A nanobody against a Bdellovibrio DUF5666 protein

The target was a DUF5666 domain-containing protein from an unclassified Bdellovibrio, possibly a single domain of it: MMLIKTMIPAVLFSLSAFASVQGKVTIKIDSTNAQVTLQGMSVKEGDKVTLIEKTCQGPKVKLCRTDKVGTATVSRVINEKASEITVDGKAPLKEGLLIEKQ

The starting binder was a nanobody of 117 residues: QWQLVESGGGLVQAGGSLRLSCTASGFTLGDKRKGWYRQTAGNEREWVAFIVSERYIYYADSVKGRFTISRDNAKNTVYLQMNSLKPEDTAVYYCAAFDDDRLEMSWGQGTPVTVSS

Backbone model:
Amino acid sequence: MMLIKTMIPAVLFSLSAFASVQGKVTIKIDSTNAQVTLQGMSVKEGDKVTLIEKTCQGPKVKLCRTDKVGTATVSRVINEKASEITVDGKAPLKEGLLIEKQ
Amino acid sequence: QWQLVESGGGLVQAGGSLRLSCTASGFTLGDKRKGWYRQTAGNEREWVAFIVSERYIYYADSVKGRFTISRDNAKNTVYLQMNSLKPEDTAVYYCAAFDDDRLEMSWGQGTPVTVSS
Repeated sequence: MMLIKTMIPAVLFSLSAFASVQGKVTIKIDSTNAQVTLQGMSVKEGDKVTLIEKTCQGPKVKLCRTDKVGTATVSRVINEKASEITVDGKAPLKEGLLIEKQ
Repeated sequence: QWQLVESGGGLVQAGGSLRLSCTASGFTLGDKRKGWYRQTAGNEREWVAFIVSERYIYYADSVKGRFTISRDNAKNTVYLQMNSLKPEDTAVYYCAAFDDDRLEMSWGQGTPVTVSS
């Protein structure tokens, strides 16, 4: 039985799985705003990103799933590796969410 | 190997002030995301203040107006000036810097702060 029920976005499968993870929520500023760290991607205000939660179980046999939990829009570019985002709608924002550029 | 060393914690009366310092070694803080978290017994660490540069500074609502984060890149150091301290500020304070390449936080060992009433 497959333990992963969520399809990984096509961008993840067109590259090695780790090449398509391009950032992480660094701090949650408030319910809709966060600062993010980006790795190997360039963004501008208005760009859309996908928020992904990775959940793993088991200390010895790690069973992980990834779930799209929402989308967000880049609201401000801080520098080459840091930006602010505003979640679209009611996505559950928290530190550690993974980021992919749409 | 990244190291972060905190100092400046201790016991202080309510209404008092402390200044925390955190010096990095093995890497350059620069414009990395760095700052302070705190943790009380039985709770998860929570962020307190973060700085990228003087234009991009963030505070938790519970500390706005009382705490000031700053940096000195020449000394590879980030500071937290804590004024008007309350018993609720009692916690272990952790320096943190985000490793942009690994997408992981690096942590100091923590410095205890106790605010007595």

The site lay mostly on target strands, comprising Gly23, Lys24, Thr26 to Ile29, Gln35, Thr37, Gln39, Arg76 to Asn79, Ala82 and Glu84, with Lys81 and Glu95 in loops. The nanobody, numbered here sequentially and not by an antibody scheme, met it with all three CDRs and with framework residues Tyr37 and Trp47. Every structure and every verdict on binding below came from computation, not experiment. Each trial applied substitutions to the best design so far, the incumbent, and was judged against it.

In the first trial, L103I was predicted to compromise affinity severely. Leu103 in CDR3 had rested against target Gly23, Thr37 and Gln39, with a backbone hydrogen bond to Lys24. The variant could not be placed reliably, perhaps because isoleucine branches closer to that bonded backbone.

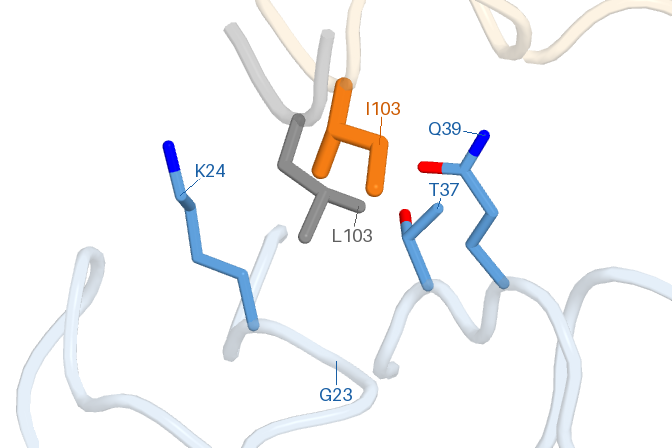
L103I is shown with the old side chain gray, the new one orange, and target Gly23, Lys24, Thr37 and Gln39 blue. Dashes in these pictures mark polar contacts in a single prediction; a bond that most other predictions lack is treated as absent in the text.

R55D+Y56L was computed to be favorable and became the incumbent. In CDR2, Leu56 kept the tyrosine's contacts with target Arg76 and Ile78, while neither residue at position 55 engaged the target steadily. Among other shifts, binder Glu104 gained a salt bridge to target Lys24 and binder Asp101 lost one to target Lys81. Neither substitution could be credited alone.

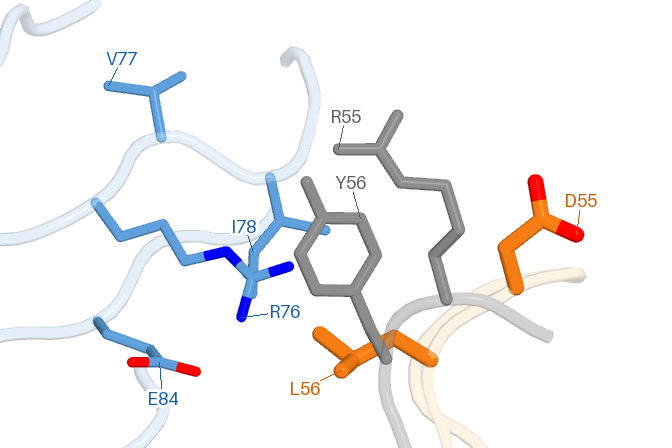
R55D+Y56L is shown with target Arg76, Val77, Ile78 and Glu84.

V52Y+L56D was expected to strongly disfavor complex formation. Binder Val52 had touched target Gln35 and shared target Ile78 with binder Leu56. No dependable arrangement emerged with a bulky ring and a carboxylate in place of this nonpolar pair.

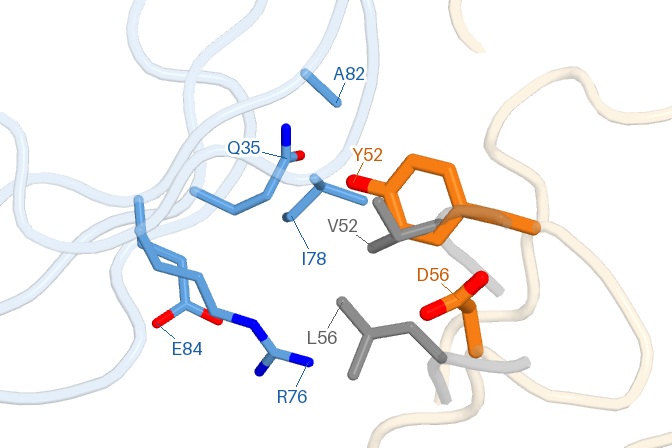
V52Y+L56D is overlaid on the earlier pose, beside target Gln35, Arg76 and Ile78.

The E54D substitution sharply reduced predicted affinity. Glu54 in CDR2 had no steady partner on the target, yet shortening it left the binding mode uncertain. The contacts did not explain this result.

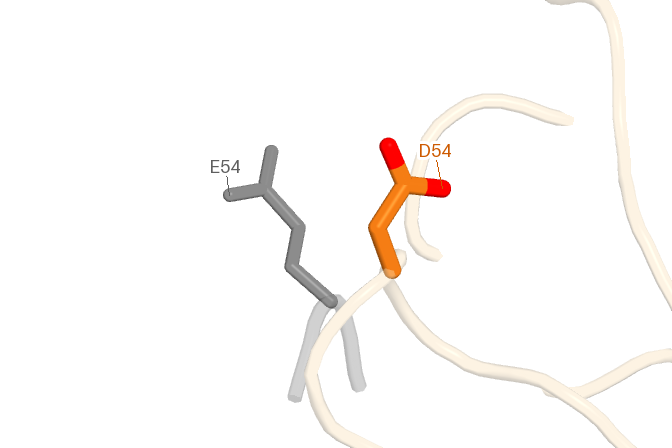
E54D is shown with no target residue near enough to draw.

For V52Q+L56E, the computed verdict was highly unfavorable. Both binder side chains lying against target Ile78 became polar, and the model settled on no clear complex. A loss of nonpolar cover for that isoleucine was a plausible cause.

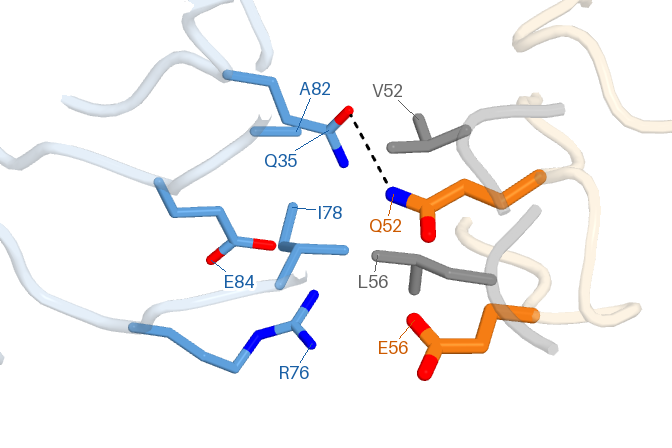
V52Q+L56E is shown with target Gln35, Arg76 and Ile78.

F50L+L56K likely disfavored complex formation, by a wide computed margin. Binder Phe50 had lain against target Thr26 and Ile27, and binder Leu56 against target Arg76 and Ile78. The variant's placement was doubtful, and either the missing ring or a positive charge near the arginine could have been responsible.

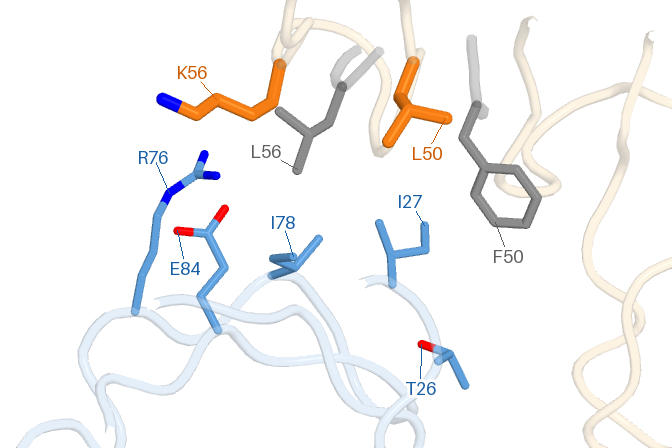
F50L+L56K is shown with target Thr26, Ile27, Arg76 and Ile78.

The L56Y+F98Y pair was predicted to weaken binding greatly, and it gave no trustworthy geometry. Phe98 in CDR3 had covered target Thr26 and Thr37. Since the starting binder had accommodated Tyr56, suspicion fell on the new hydroxyl at position 98, although the trial did not isolate it.

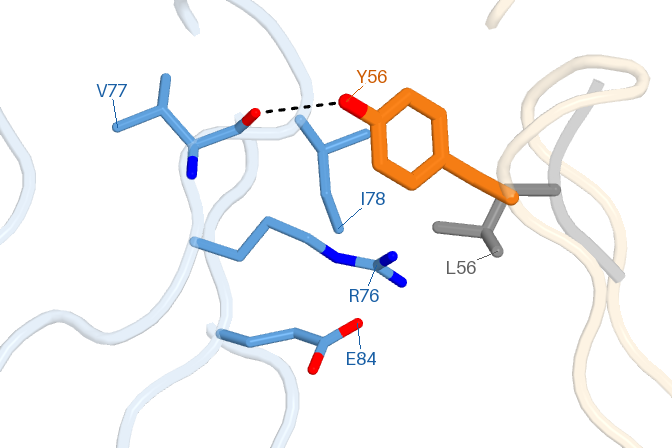
L56Y is shown with target Arg76, Val77, Ile78 and Glu84.

D100Y was modelled as very unfavorable. Asp100 in CDR3 had touched target Thr37, formed a salt bridge with Lys81 and made a backbone hydrogen bond to Gln39. With tyrosine the binder found no definite position, possibly because the ring was too large for that space.

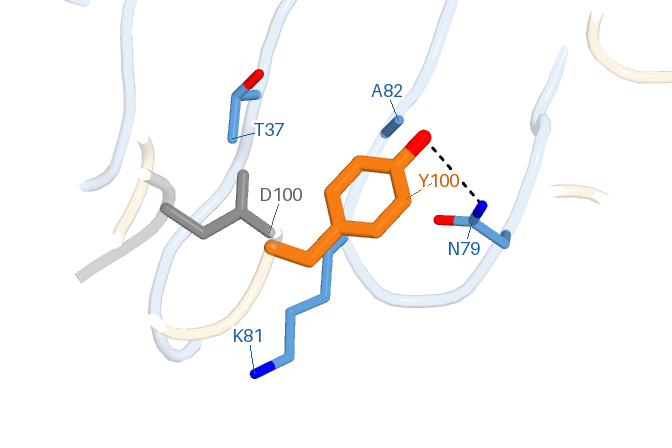
D100Y is shown with target Thr37, Asn79, Lys81 and Ala82.

R33V+D100S was expected to disfavor complex formation. Arg33 in CDR1 had hydrogen bonded to target Thr37 and the backbone of Lys81, whereas valine only grazed target Thr26, Ile27, Gln35 and Thr37. Binder Ser100 kept the backbone bond to target Gln39, but lost the packing against Thr37 and Lys81 and traded the salt bridge for a hydrogen bond. The cost could not be divided between the two substitutions.

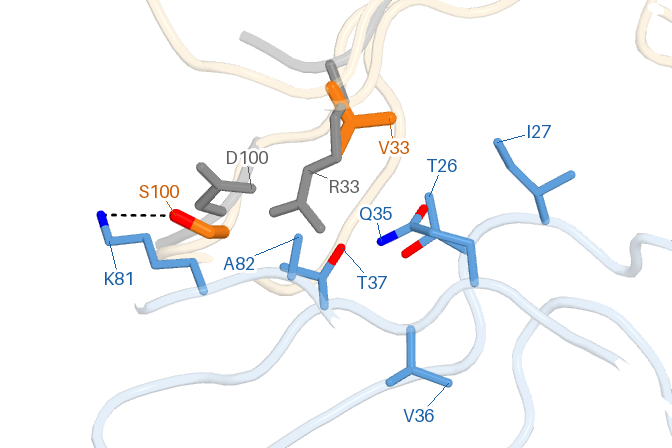
R33V+D100S is shown with target Thr26, Gln35, Thr37 and Lys81.

The L56W+L103Q substitutions cut predicted affinity steeply. Binder Leu56 had met target Arg76 and Ile78, and binder Leu103 had fitted against target Gly23, Lys24, Thr37 and Gln39. Enlarging one leucine and making the other polar left the complex unresolved, and either change might have spoiled the fit.

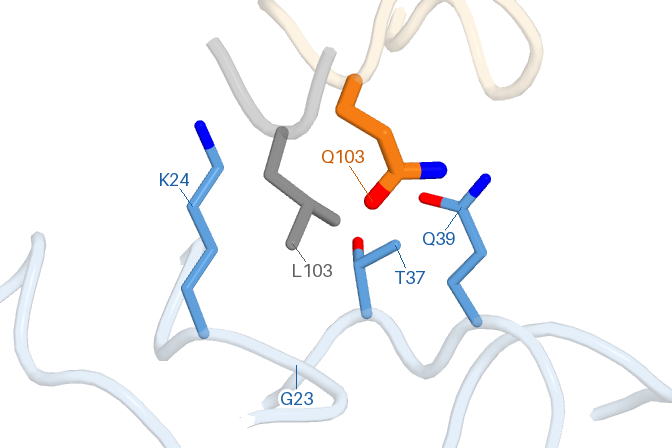
L103Q is shown with target Gly23, Lys24, Thr37 and Gln39.

Y58L+F98L was strongly unfavorable in the calculation. Tyr58 in CDR2 had lain across target Ile27, Ile29 and Gln35 and hydrogen bonded to Glu84, which a leucine side chain cannot do. The binder also lost its ring over target Thr26 and Thr37, and no credible placement remained.

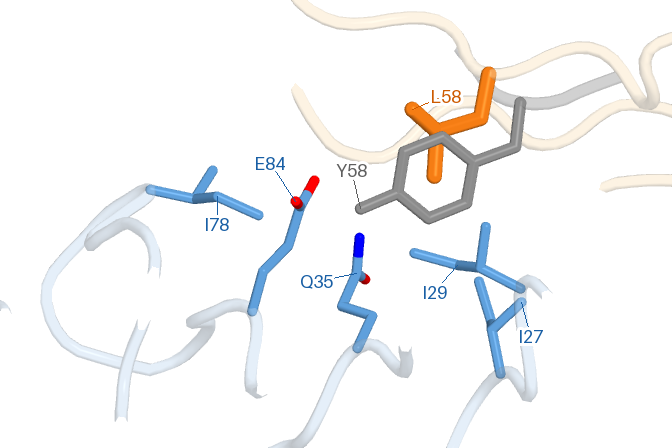
Y58L is shown with target Ile27, Ile29, Gln35 and Glu84.

V52F+L56Y was predicted to disfavor complex formation heavily. Both binder positions kept their partners, and Phe52 also reached target Ala82. However, binder Arg33 shifted from target Thr37 and Lys81 toward Thr26 and Gln35, and binder Tyr37 lost its hydrogen bond to target Glu95. The added bulk seemed to gain local contact at the expense of the fit elsewhere.

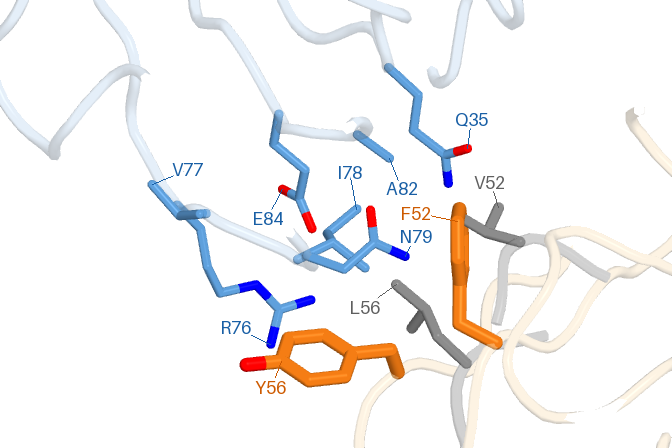
V52F+L56Y is shown with target Gln35, Arg76, Ile78 and Ala82.

The R33P substitution boosted predicted affinity and was carried forward. Proline gave up the arginine's hydrogen bonds and merely brushed target Thr26 and Thr37. Binder Tyr58 gained contact with target Glu84 and binder Phe98 with target Lys24, although binder Asp100 lost its backbone bond to target Gln39. A compact, rigid residue may have let the binder's rings settle more closely.

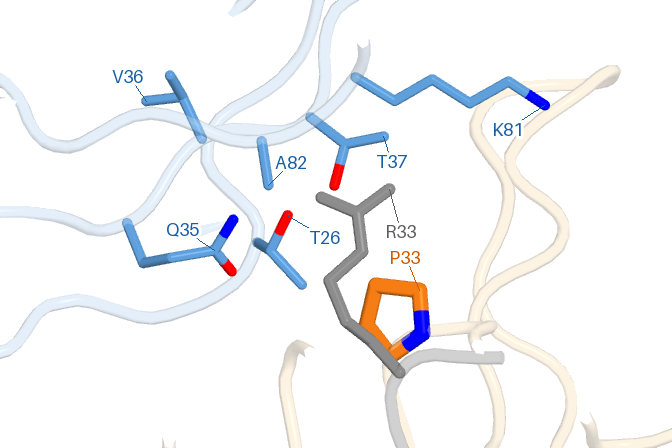
R33P is shown with target Thr26, Gln35, Thr37 and Lys81.

Against this new incumbent, F50Y+F98Y was computed to be highly unfavorable, with no reliable binding mode. Binder Phe50 had rested on target Ile27, and binder Phe98 on target Lys24, Thr26 and Thr37. Each gained only a hydroxyl, suggesting that at least one site lacked room or a partner for it.

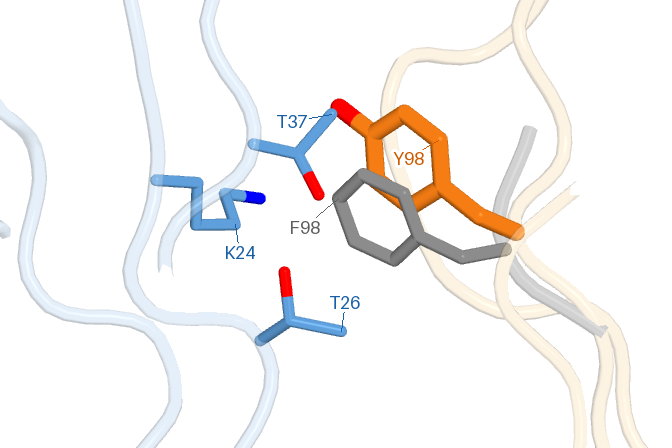
F98Y is overlaid on the earlier pose, beside target Lys24, Thr26 and Thr37.

L56Y+D100V was expected to favor complex formation and became the incumbent. Binder Leu56 had by then been touching only target Ile78, and tyrosine reached Arg76 as well. Binder Val100 forfeited the salt bridge to target Lys81 but lay against both that lysine and Thr37, plausibly meeting their nonpolar carbons. Either substitution, or both, could have supplied the gain.

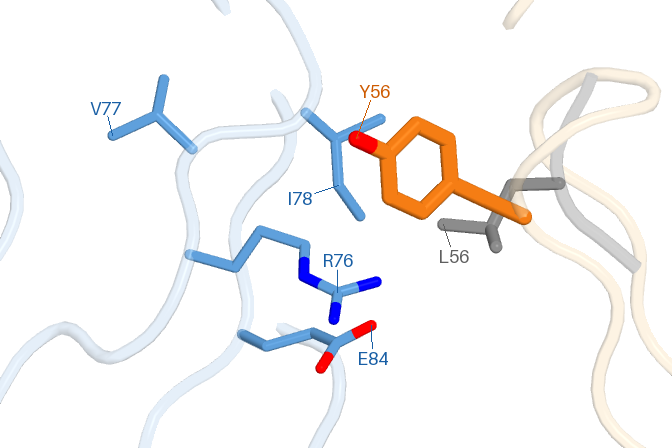
L56Y is shown beside target Arg76, Val77, Ile78 and Glu84.

The Y56E+F98M pair severely compromised modelled affinity. It removed one binder ring from target Arg76 and Ile78 and another from target Lys24, Thr26 and Thr37. The flexible replacements gave no well-defined complex, perhaps for want of those broad, flat surfaces.

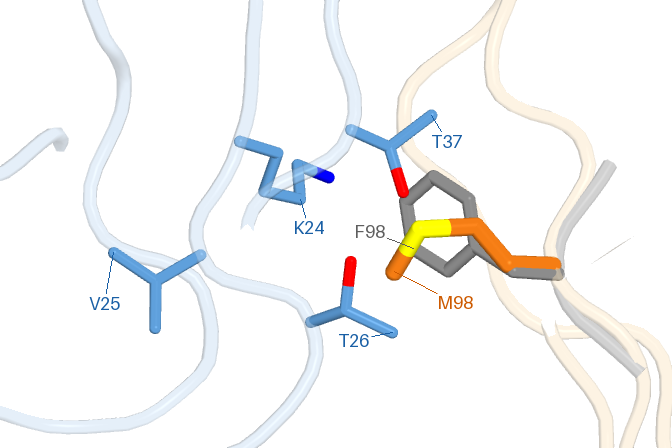
F98M is overlaid on the earlier pose, beside target Lys24, Thr26 and Thr37.

Y56D alone was very unfavorable in the prediction, and the binder's position became uncertain. Although target Arg76 might have seemed a natural partner for aspartate, binder Tyr56 had also covered target Ile78. The result suggested that nonpolar surface mattered more here than complementary charge.

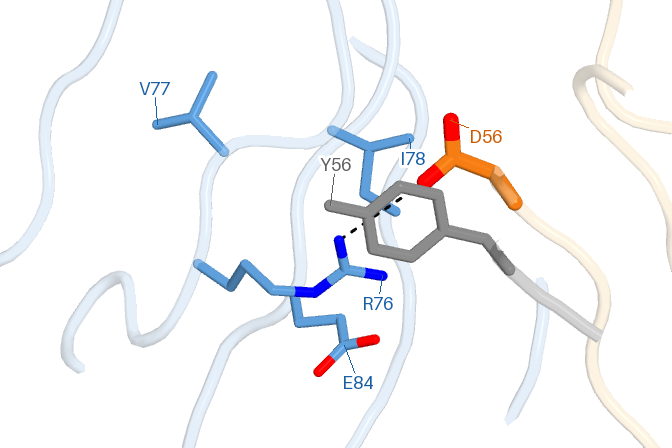
Y56D is shown with target Arg76, Val77, Ile78 and Glu84.

Y56K+E104Y was computed to disfavor complex formation strongly. It put a positive charge at the binder position facing target Arg76 and removed the salt bridge from binder Glu104 to target Lys24. No convincing arrangement was found, and the two effects could not be separated.

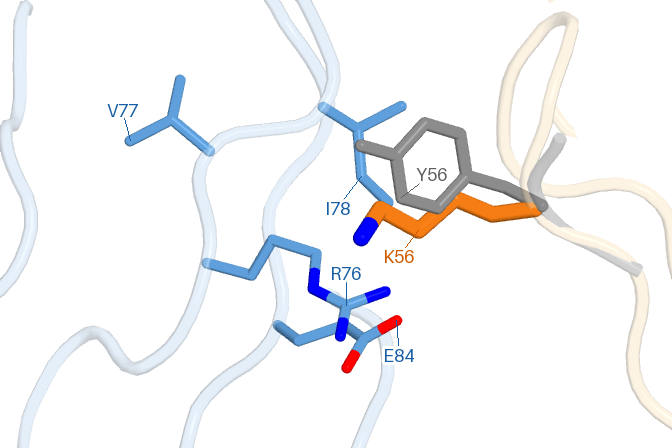
Y56K is overlaid on the earlier pose, beside target Arg76, Ile78 and Glu84.

The best design overall carried R33P+R55D+D100V, with Tyr56 restored, and was predicted to bind far better than the start, through a confidently modelled interface: QWQLVESGGGLVQAGGSLRLSCTASGFTLGDKPKGWYRQTAGNEREWVAFIVSEDYIYYADSVKGRFTISRDNAKNTVYLQMNSLKPEDTAVYYCAAFDVDRLEMSWGQGTPVTVSS

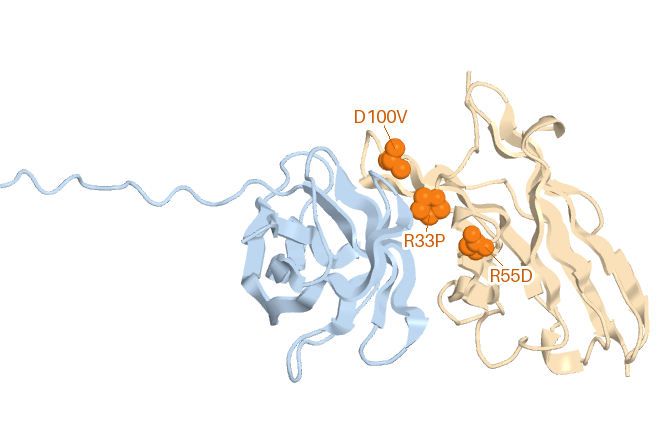
The final complex is shown with the target pale blue, the binder pale orange, and side chains that differ from the start as orange spheres.

Taken together, the predictions favored a binder that laid aromatic and aliphatic side chains across the target's strands. In CDR2, these were Phe50 on target Ile27, a small Val52 on target Ile78, tyrosine or leucine at position 56 by target Arg76 and Ile78, and Tyr58 spanning target Ile27, Ile29 and Gln35 while bonding to Glu84. In CDR3, they were Phe98 over target Lys24, Thr26 and Thr37, a compact Val100 beside target Lys81, and Leu103 against target Gly23 and Gln39. In CDR1, proline was preferred to arginine at position 33. Polar links completed the interface, running from binder Tyr37, Trp47, Asp101 and Glu104 to target Glu95, Lys28, Gln39 and Lys24, respectively.

The clearest changes to avoid, each predicted to be damaging alone, were E54D, Y56D, D100Y and L103I. On the weaker evidence of paired substitutions, the predictions also favored keeping the binder's rings at positions 50, 58 and 98 unaltered, position 52 small and nonpolar, and position 56 free of either charge.